User: The target is a Cupin 2 conserved barrel domain-containing protein from bacteria.

Target sequence: MKESRSKLPVRLEAGGVCIQAHDWADINVARIRFPKGADAAPLLKGLPQDLCQCPHWGTVLKGAIHVRYADGSEETVRAGEVYYWPPGHTVRVDEDYEAIEFSPSGPMGEVINHLQTQLSK

Starting nanobody (VHH) sequence: EVQLVESGGGVVQPGGSLRLSCAASGFTISDYYAYWYRQAAGIERELIAAIAVGGFILYVDSVKGRFTISRDNSENTMYLQMNSLRAEDTGLYYCATEPLFGVRPRTEYWGQGTLVTVSS

Predicted complex (target, then binder):
């Protein structure tokens, strides 16, 4: 099975953030786009430790993303690099960003629902 | 000697307006995420508005279109303009800050809260 990035179903689109995703064999396969200056920290308030608890595996296609982990350590993942973010992370970008990201479907669905709820309160 | 001090709370009729201020001292507010929370009696404190790096602004839906968060970096102060107030907006309003990536110490700062009462 395959799909073009542009044709993945939209799961969240708000404030210039776009998550397109499809579930294959209990894995959420996502195209993540963040606009310049996007920051997940306010949206994650209310989750355990105010952090994303869904593990992510992915690769950056455009830009760079700053990640902070639960232990307080930080790193930057740049275009062409692959990443694993364990449960307990938050992210922000300085410039327009795109990635392909794989996550367990259940936990990822919970995070997306939380984000939709924060934006709809 | 780090402080956040809220002001501007009070009693107002439904449909009225208030402007809350949160003055920071001992740190530079632009190096921090800036938040407003509210707490109604018997309910957990809830996030209602935020300013992130680069001016990214978030509102919860219950206040969107009625409340405006802002900050003035030259005054080291953030604000919450509250319009079209409703009885359910009654509660204690807190400003809070969280350090950006790389900012030390990694301490969250909170105000003591300012009471807003909307009499029905």
């Amino acid at each position: 099975m395959k799909e073009s990035r542009s044709k993945l179903p939209v799961r969240l689109e708000a404030g210039g953030v776009c998550i397109q995703a499809h579930d294959w064999a209990d894995i959420n396969v996502a195209r993540i786009r963040f606009p310049k200056g996007a920051d997940a920290a306010p949206l994650l308030k209310g989750l355990p430790q105010d952090l994303c608890q869904c593990p992510h595996w992915g690769t950056v296609l455009k830009g760079a993303i700053h990640v902070r982990y639960a232990d307080g350590s930080e790193e930057t993942v740049r275009a062409g690099e692959v990443y694993y973010w364990p449960p307990g992370h938050t992210v922000r970008v300085d410039e327009d960003y795109e990635a392909i990201e794989f996550s367990p479907s259940g936990p990822m669905g919970e995070v997306i629902n939380h984000l939709q709820t924060q934006l709809s309160k | 000697e780090v402080q956040l001090v809220e002001s501007g709370g009070g009693v107002v009729q439904p449909g009225g307006s208030l402007r809350l201020s949160c003055a920071a001292s001992g740190f530079t507010i632009s190096d921090y995420y800036a938040y407003w929370y509210r707490q109604a009696a018997g309910i957990e404190r809830e996030l209602i508005a935020a300013i992130a790096v680069g001016g990214f602004i978030l509102y919860v839906d219950s206040v969107k279109g009625r409340f405006t968060i802002s900050r003035d970096n030259s005054e080291n102060t953030m604000y919450l303009q509250m319009n079209s107030l409703r009885a359910e907006d009654t509660g204690l309003y807190y400003c809070a800050t969280e350090p950006l990536f790389g900012v030390r110490p990694r301490t969250e700062y909170w105000g003591q809260g300012t009471l807003v009462t909307v009499s029905s």

Model: Every structure and binding effect described here is a computer prediction, not a measurement.

User: With the starting nanobody as the template and each chain numbered sequentially, what does Y to M at position 35 do?

Model: This CDR1 substitution is predicted to impair binding. It trades an aromatic ring and hydroxyl for a flexible thioether chain. Neither version docks reliably, so contacts cannot explain the difference.

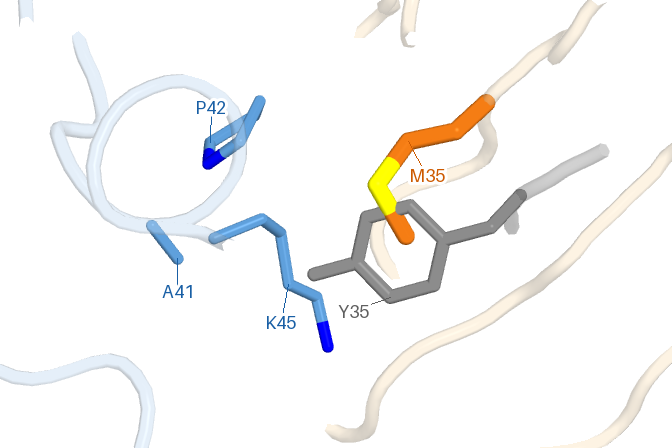
Y to M at position 35, with the old side chain in gray, the new one in orange and target residues A41, P42 and K45 in blue. Dashes in these pictures mark polar contacts in a single prediction; a bond that most other predictions lack is treated as absent in the text.

User: What about Y to N at position 33 with E to Y at position 98?

Model: The pair is predicted to impair binding. CDR1 loses a ring, while CDR3 gains one in place of a negative charge. The pose remains uncertain, and the two effects cannot be separated.

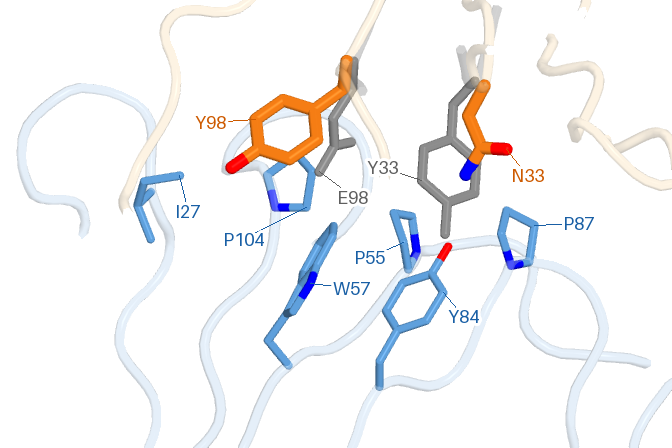
Y to N at position 33 and E to Y at position 98, with the old binder overlaid on the new pose near target P55, W57 and Y84.

User: And A to M at position 52 with V to T at position 53?

Model: These are predicted to impair binding too. One CDR2 side chain lengthens and its neighbor gains a hydroxyl, but there is no dependable interface to interpret.

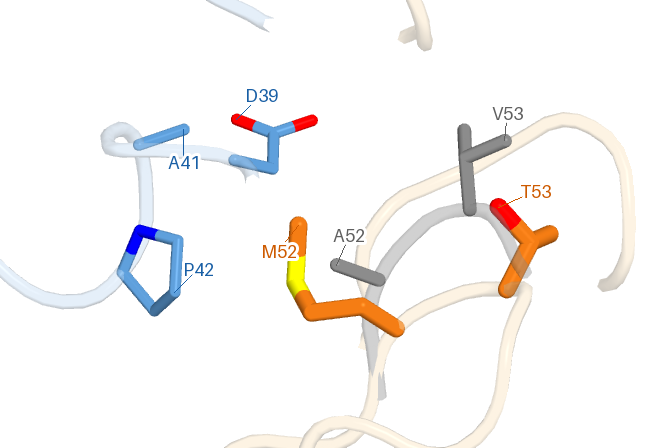
A to M at position 52 and V to T at position 53, beside target D39, A41 and P42.

User: How about A to K at position 52 with V to N at position 53?

Model: Binding is predicted to be impaired. Two nonpolar CDR2 residues give way to a positive charge and an amide, whose partners on the target remain unclear.

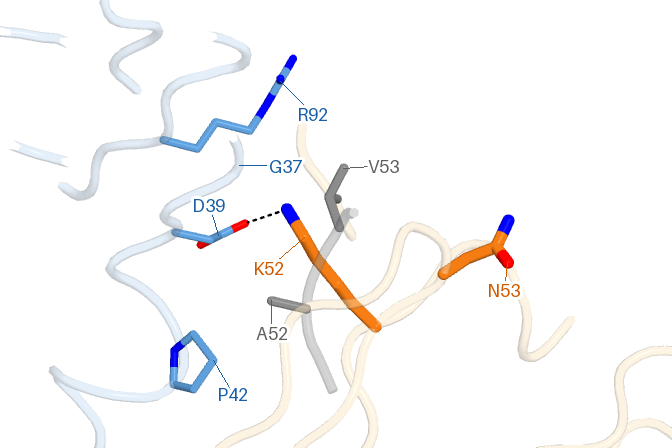
A to K at position 52 and V to N at position 53, near target G37, D39, P42 and R92.

User: What does A to Y at position 52 do alone?

Model: It is predicted to impair binding. All three variants that enlarge A52 fare worse, which suggests limited room, although only this one isolates the position and none has a trustworthy pose.

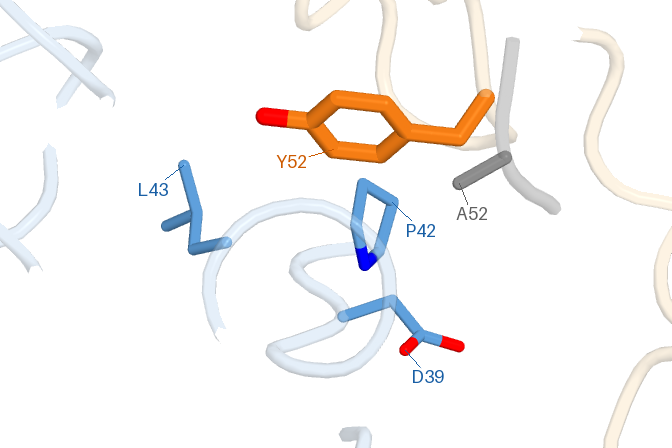
A to Y at position 52, with target D39, P42 and L43.

User: What about Y to D at position 33 plus G to Q at position 102?

Model: Together they are predicted to impair binding. CDR1 gains an acid and CDR3 loses the backbone freedom of glycine. With the docking unresolved, either could be responsible.

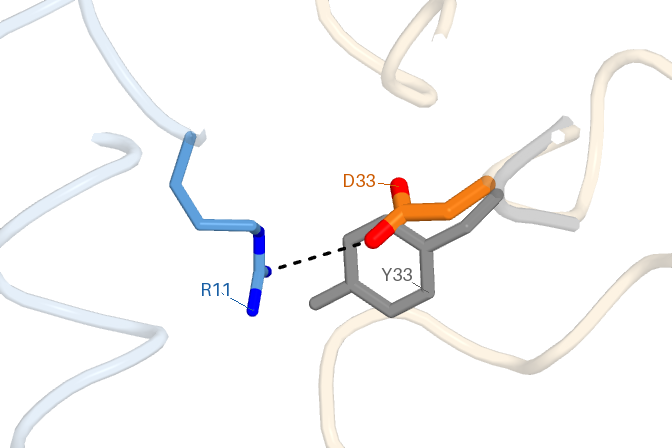
Y to D at position 33 near target R11, with the old binder overlaid on the new pose.

User: And A to Q at position 52 with E to D at position 98?

Model: This combination is predicted to impair binding. That fits a preference for a small residue at 52, but the shortened CDR3 acid could also matter, and no reliable contacts settle the question.

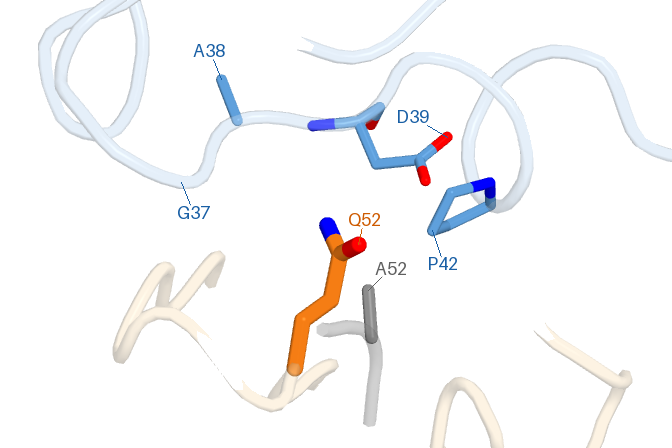
A to Q at position 52, beside target G37, A38, D39 and P42.

User: What happens with F to L at position 56?

Model: Leucine is predicted to impair binding. It keeps this CDR2 site hydrophobic, so the size or flatness of the ring may count, though the pose is too uncertain to show how.

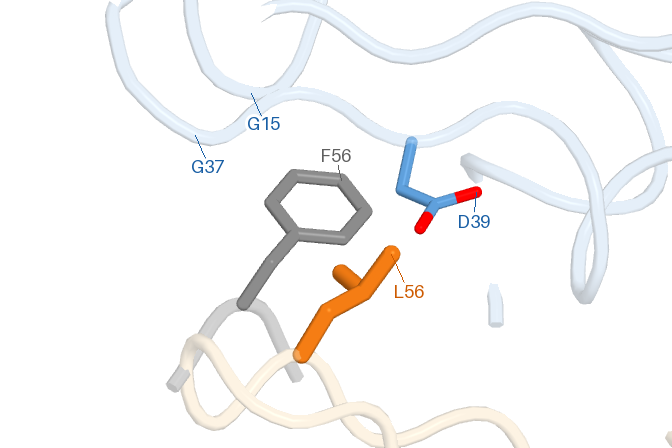
F to L at position 56, with target G15, G37 and D39.

User: How does Y to Q at position 33 fare with L to R at position 58?

Model: The substitutions are predicted to impair binding, so the starting sequence remains the template. They make CDR1 more polar and add a charge to CDR2, again without a credible docking to explain the result.

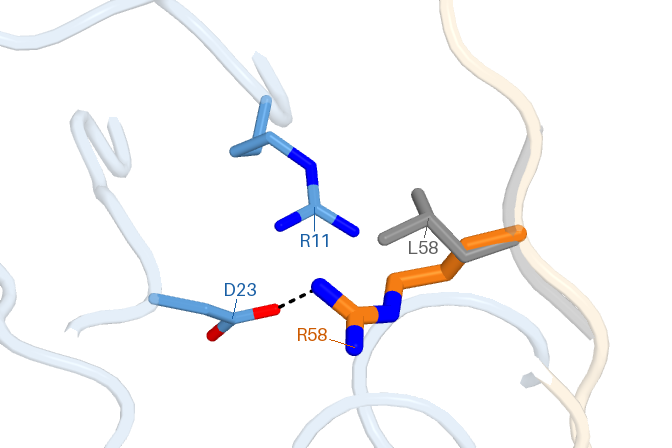
L to R at position 58 near target R11 and D23, with the old binder overlaid on the new pose.

User: What about R to P at position 104?

Model: This is predicted to improve binding greatly, and the variant becomes the template. The nanobody now adopts a well-defined pose, in which P104 of CDR3 rests against target L51 and A70 and makes a backbone hydrogen bond to target Q49. Proline restricts the backbone and may hold the loop in a suitable shape. Removing a long, positive side chain may also help, but there are no reliable arginine contacts to compare.

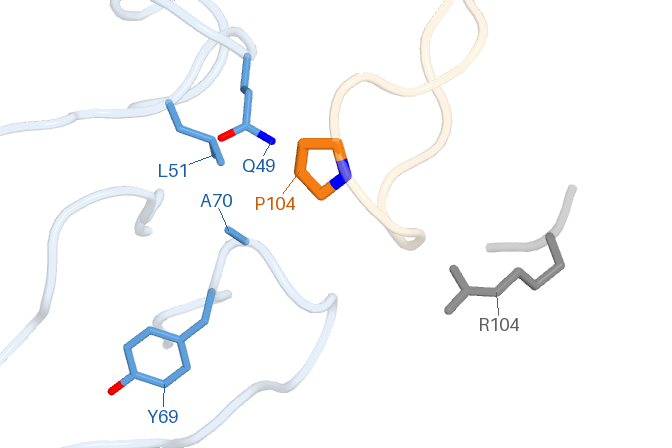
R to P at position 104 near target Q49, L51, Y69 and A70, with the old binder overlaid on the new pose.

User: On that template, what does P to R at position 99 do?

Model: It is predicted to improve binding and is carried forward. Neither residue makes a lasting contact with the target, so the effect appears to pass through the rest of CDR3. Binder L100 gains packing against target R68 and T90, and binder F101 against target H66. Binder P104 leaves target L51, while binder R106 is no longer close to the like charge of target R68. Releasing the proline may let the loop settle more favorably.

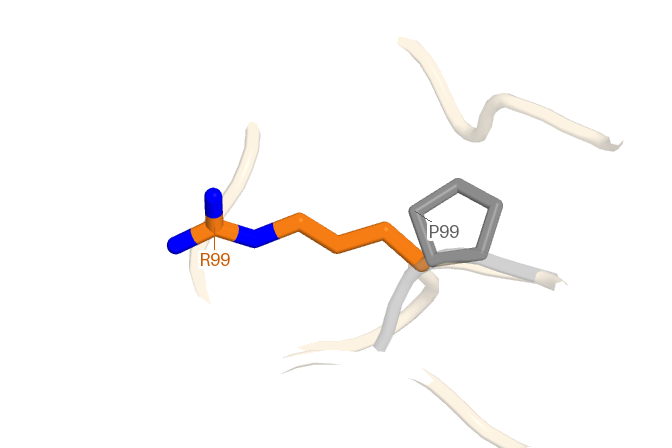
P to R at position 99, with no target residue near enough to draw.

User: And E to D at position 98 by itself?

Model: Binding is predicted to be severely impaired. In the template, E98 forms a salt bridge with target K45, whereas with aspartate the nanobody no longer docks convincingly. The charge is the same but the side chain is one methylene shorter, which suggests that reach matters here.

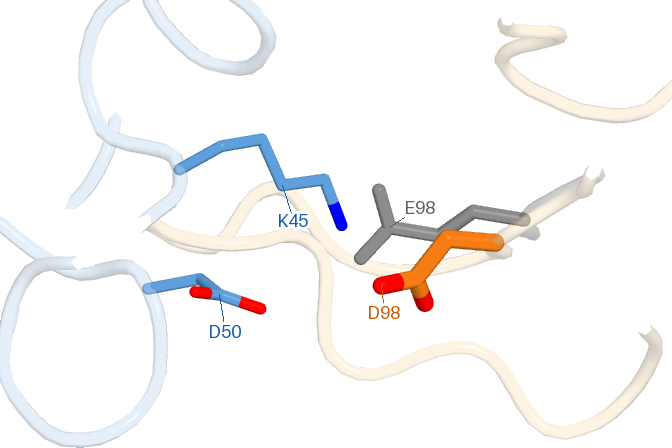
E to D at position 98 near target K45 and D50, with the variant overlaid on the template's pose.

User: What about G to S at position 102?

Model: Serine is predicted to impair binding. It keeps glycine's backbone hydrogen bond to target E74 and adds another bond to that residue, but binder P104 loses a backbone hydrogen bond that it makes to target R68 in the template. The loop may need glycine's flexibility to align its backbone, so an added hydrogen bond need not be a net gain.

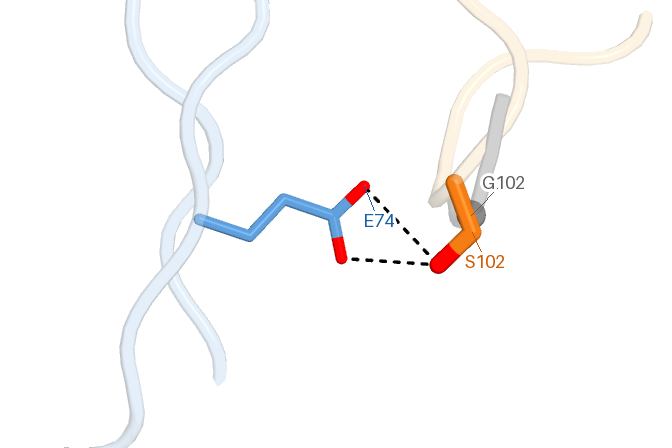
G to S at position 102, beside target E74.

User: How about Y to N at position 33 with P to E at position 105?

Model: The pair is predicted to improve binding, and both substitutions join the template. Y33 hydrogen bonds to target D39 and lies against D39, A41 and P42, while N33 keeps only the hydrogen bond. In CDR3, position 105 just grazes target R68 either way.

Elsewhere, binder L47 and F56 gain contact with target P42, F56 leaves target D39, and binder L100 stops packing against target R68 and T90. The smaller residue at 33 may let others close around P42, but neither substitution can be credited alone. The same asparagine appears in the unfavorable variant with Y98, so its partner or the template seems to matter.

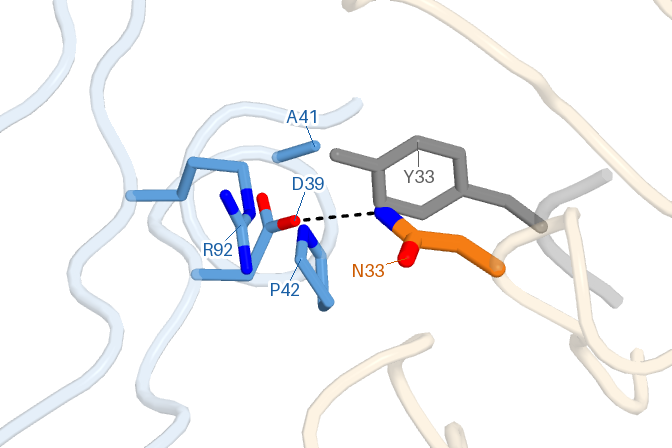
Y to N at position 33, with target D39, A41, P42 and R92.

User: What do L to W at position 100 and F to N at position 101 do?

Model: They are predicted to impair binding. W100 leans on target L51 and R68, in place of L100's backbone hydrogen bond to R68. F101 lies across the target's strands, touching H66, V67, R68, E74, T90, V91 and R92, whereas N101 finds no consistent partner. Backbone hydrogen bonds from binder G102 to target E74 and from binder V103 to target R68 also disappear, as does the contact of binder L47 with target P42. Losing the ring plausibly unseats CDR3, although the bulky tryptophan may contribute.

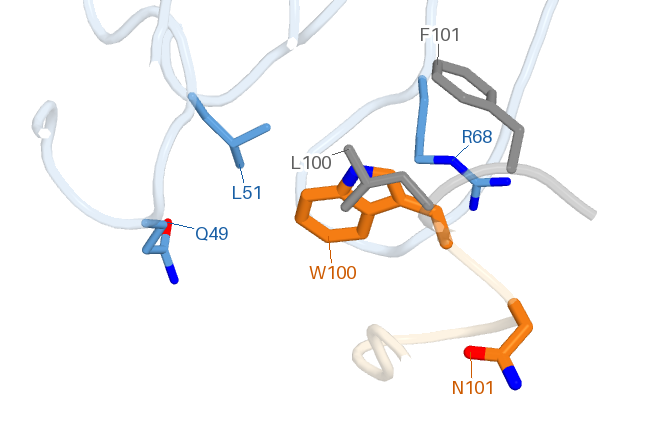
L to W at position 100 and F to N at position 101 near target Q49, L51 and R68, with the old binder overlaid on the new pose.

User: And A to R at position 50?

Model: Arginine is predicted to impair binding sharply. The methyl group of A50 in CDR2 sits against target P42, and the variant has no dependable pose. A long, charged side chain probably cannot fit such a close, nonpolar contact.

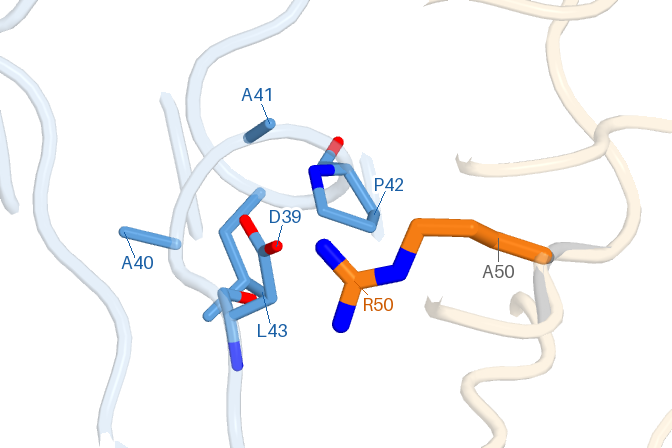
A to R at position 50 near target D39, A41, P42 and L43, with the variant overlaid on the template's pose.

User: Which variant is best overall?

Model: It combines R to P at position 104, P to R at position 99, Y to N at position 33 and P to E at position 105. Together these are predicted to improve binding greatly over the start, with a confidently modelled interface.

Final sequence: EVQLVESGGGVVQPGGSLRLSCAASGFTISDYNAYWYRQAAGIERELIAAIAVGGFILYVDSVKGRFTISRDNSENTMYLQMNSLRAEDTGLYYCATERLFGVPERTEYWGQGTLVTVSS

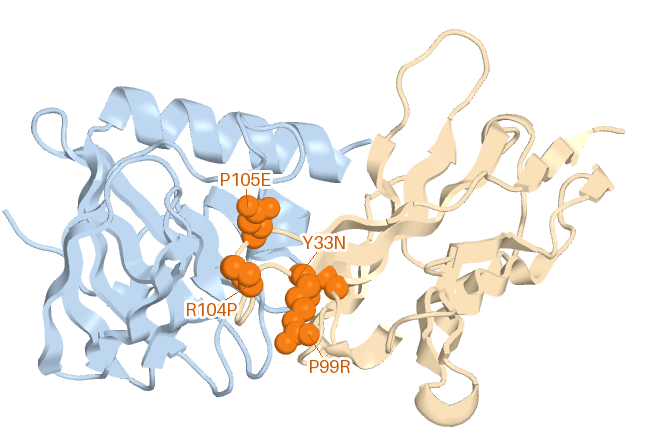
The whole final complex, with the target in pale blue, the binder in pale orange and side chains that differ from the start as orange spheres.

User: What does this target want from a binder?

Model: The predictions favor a CDR3 that lays aromatic F101 across the target's strands, while the backbone of L100, G102, V103 and P104 hydrogen bonds to target R68 and E74. Loop shape appears central, with proline preferred to arginine at 104, arginine to proline at 99 and glycine to serine at 102. Salt bridges join binder E98 to target K45 and binder R106 to target D50, though each also lies near a like charge.

They also favor surrounding the target's helical P42 with binder Y35, L47, F56, L58 and a small A50, while binder N33 hydrogen bonds to target D39. Framework residues E46, V60, D61 and S62 meet the target's L119 to K121, but no variant tests them.

For predicted binding, the things to avoid are long side chains at 50 and probably 52, a shorter acid at 98, and loss of the rings at 35, 56 and probably 101.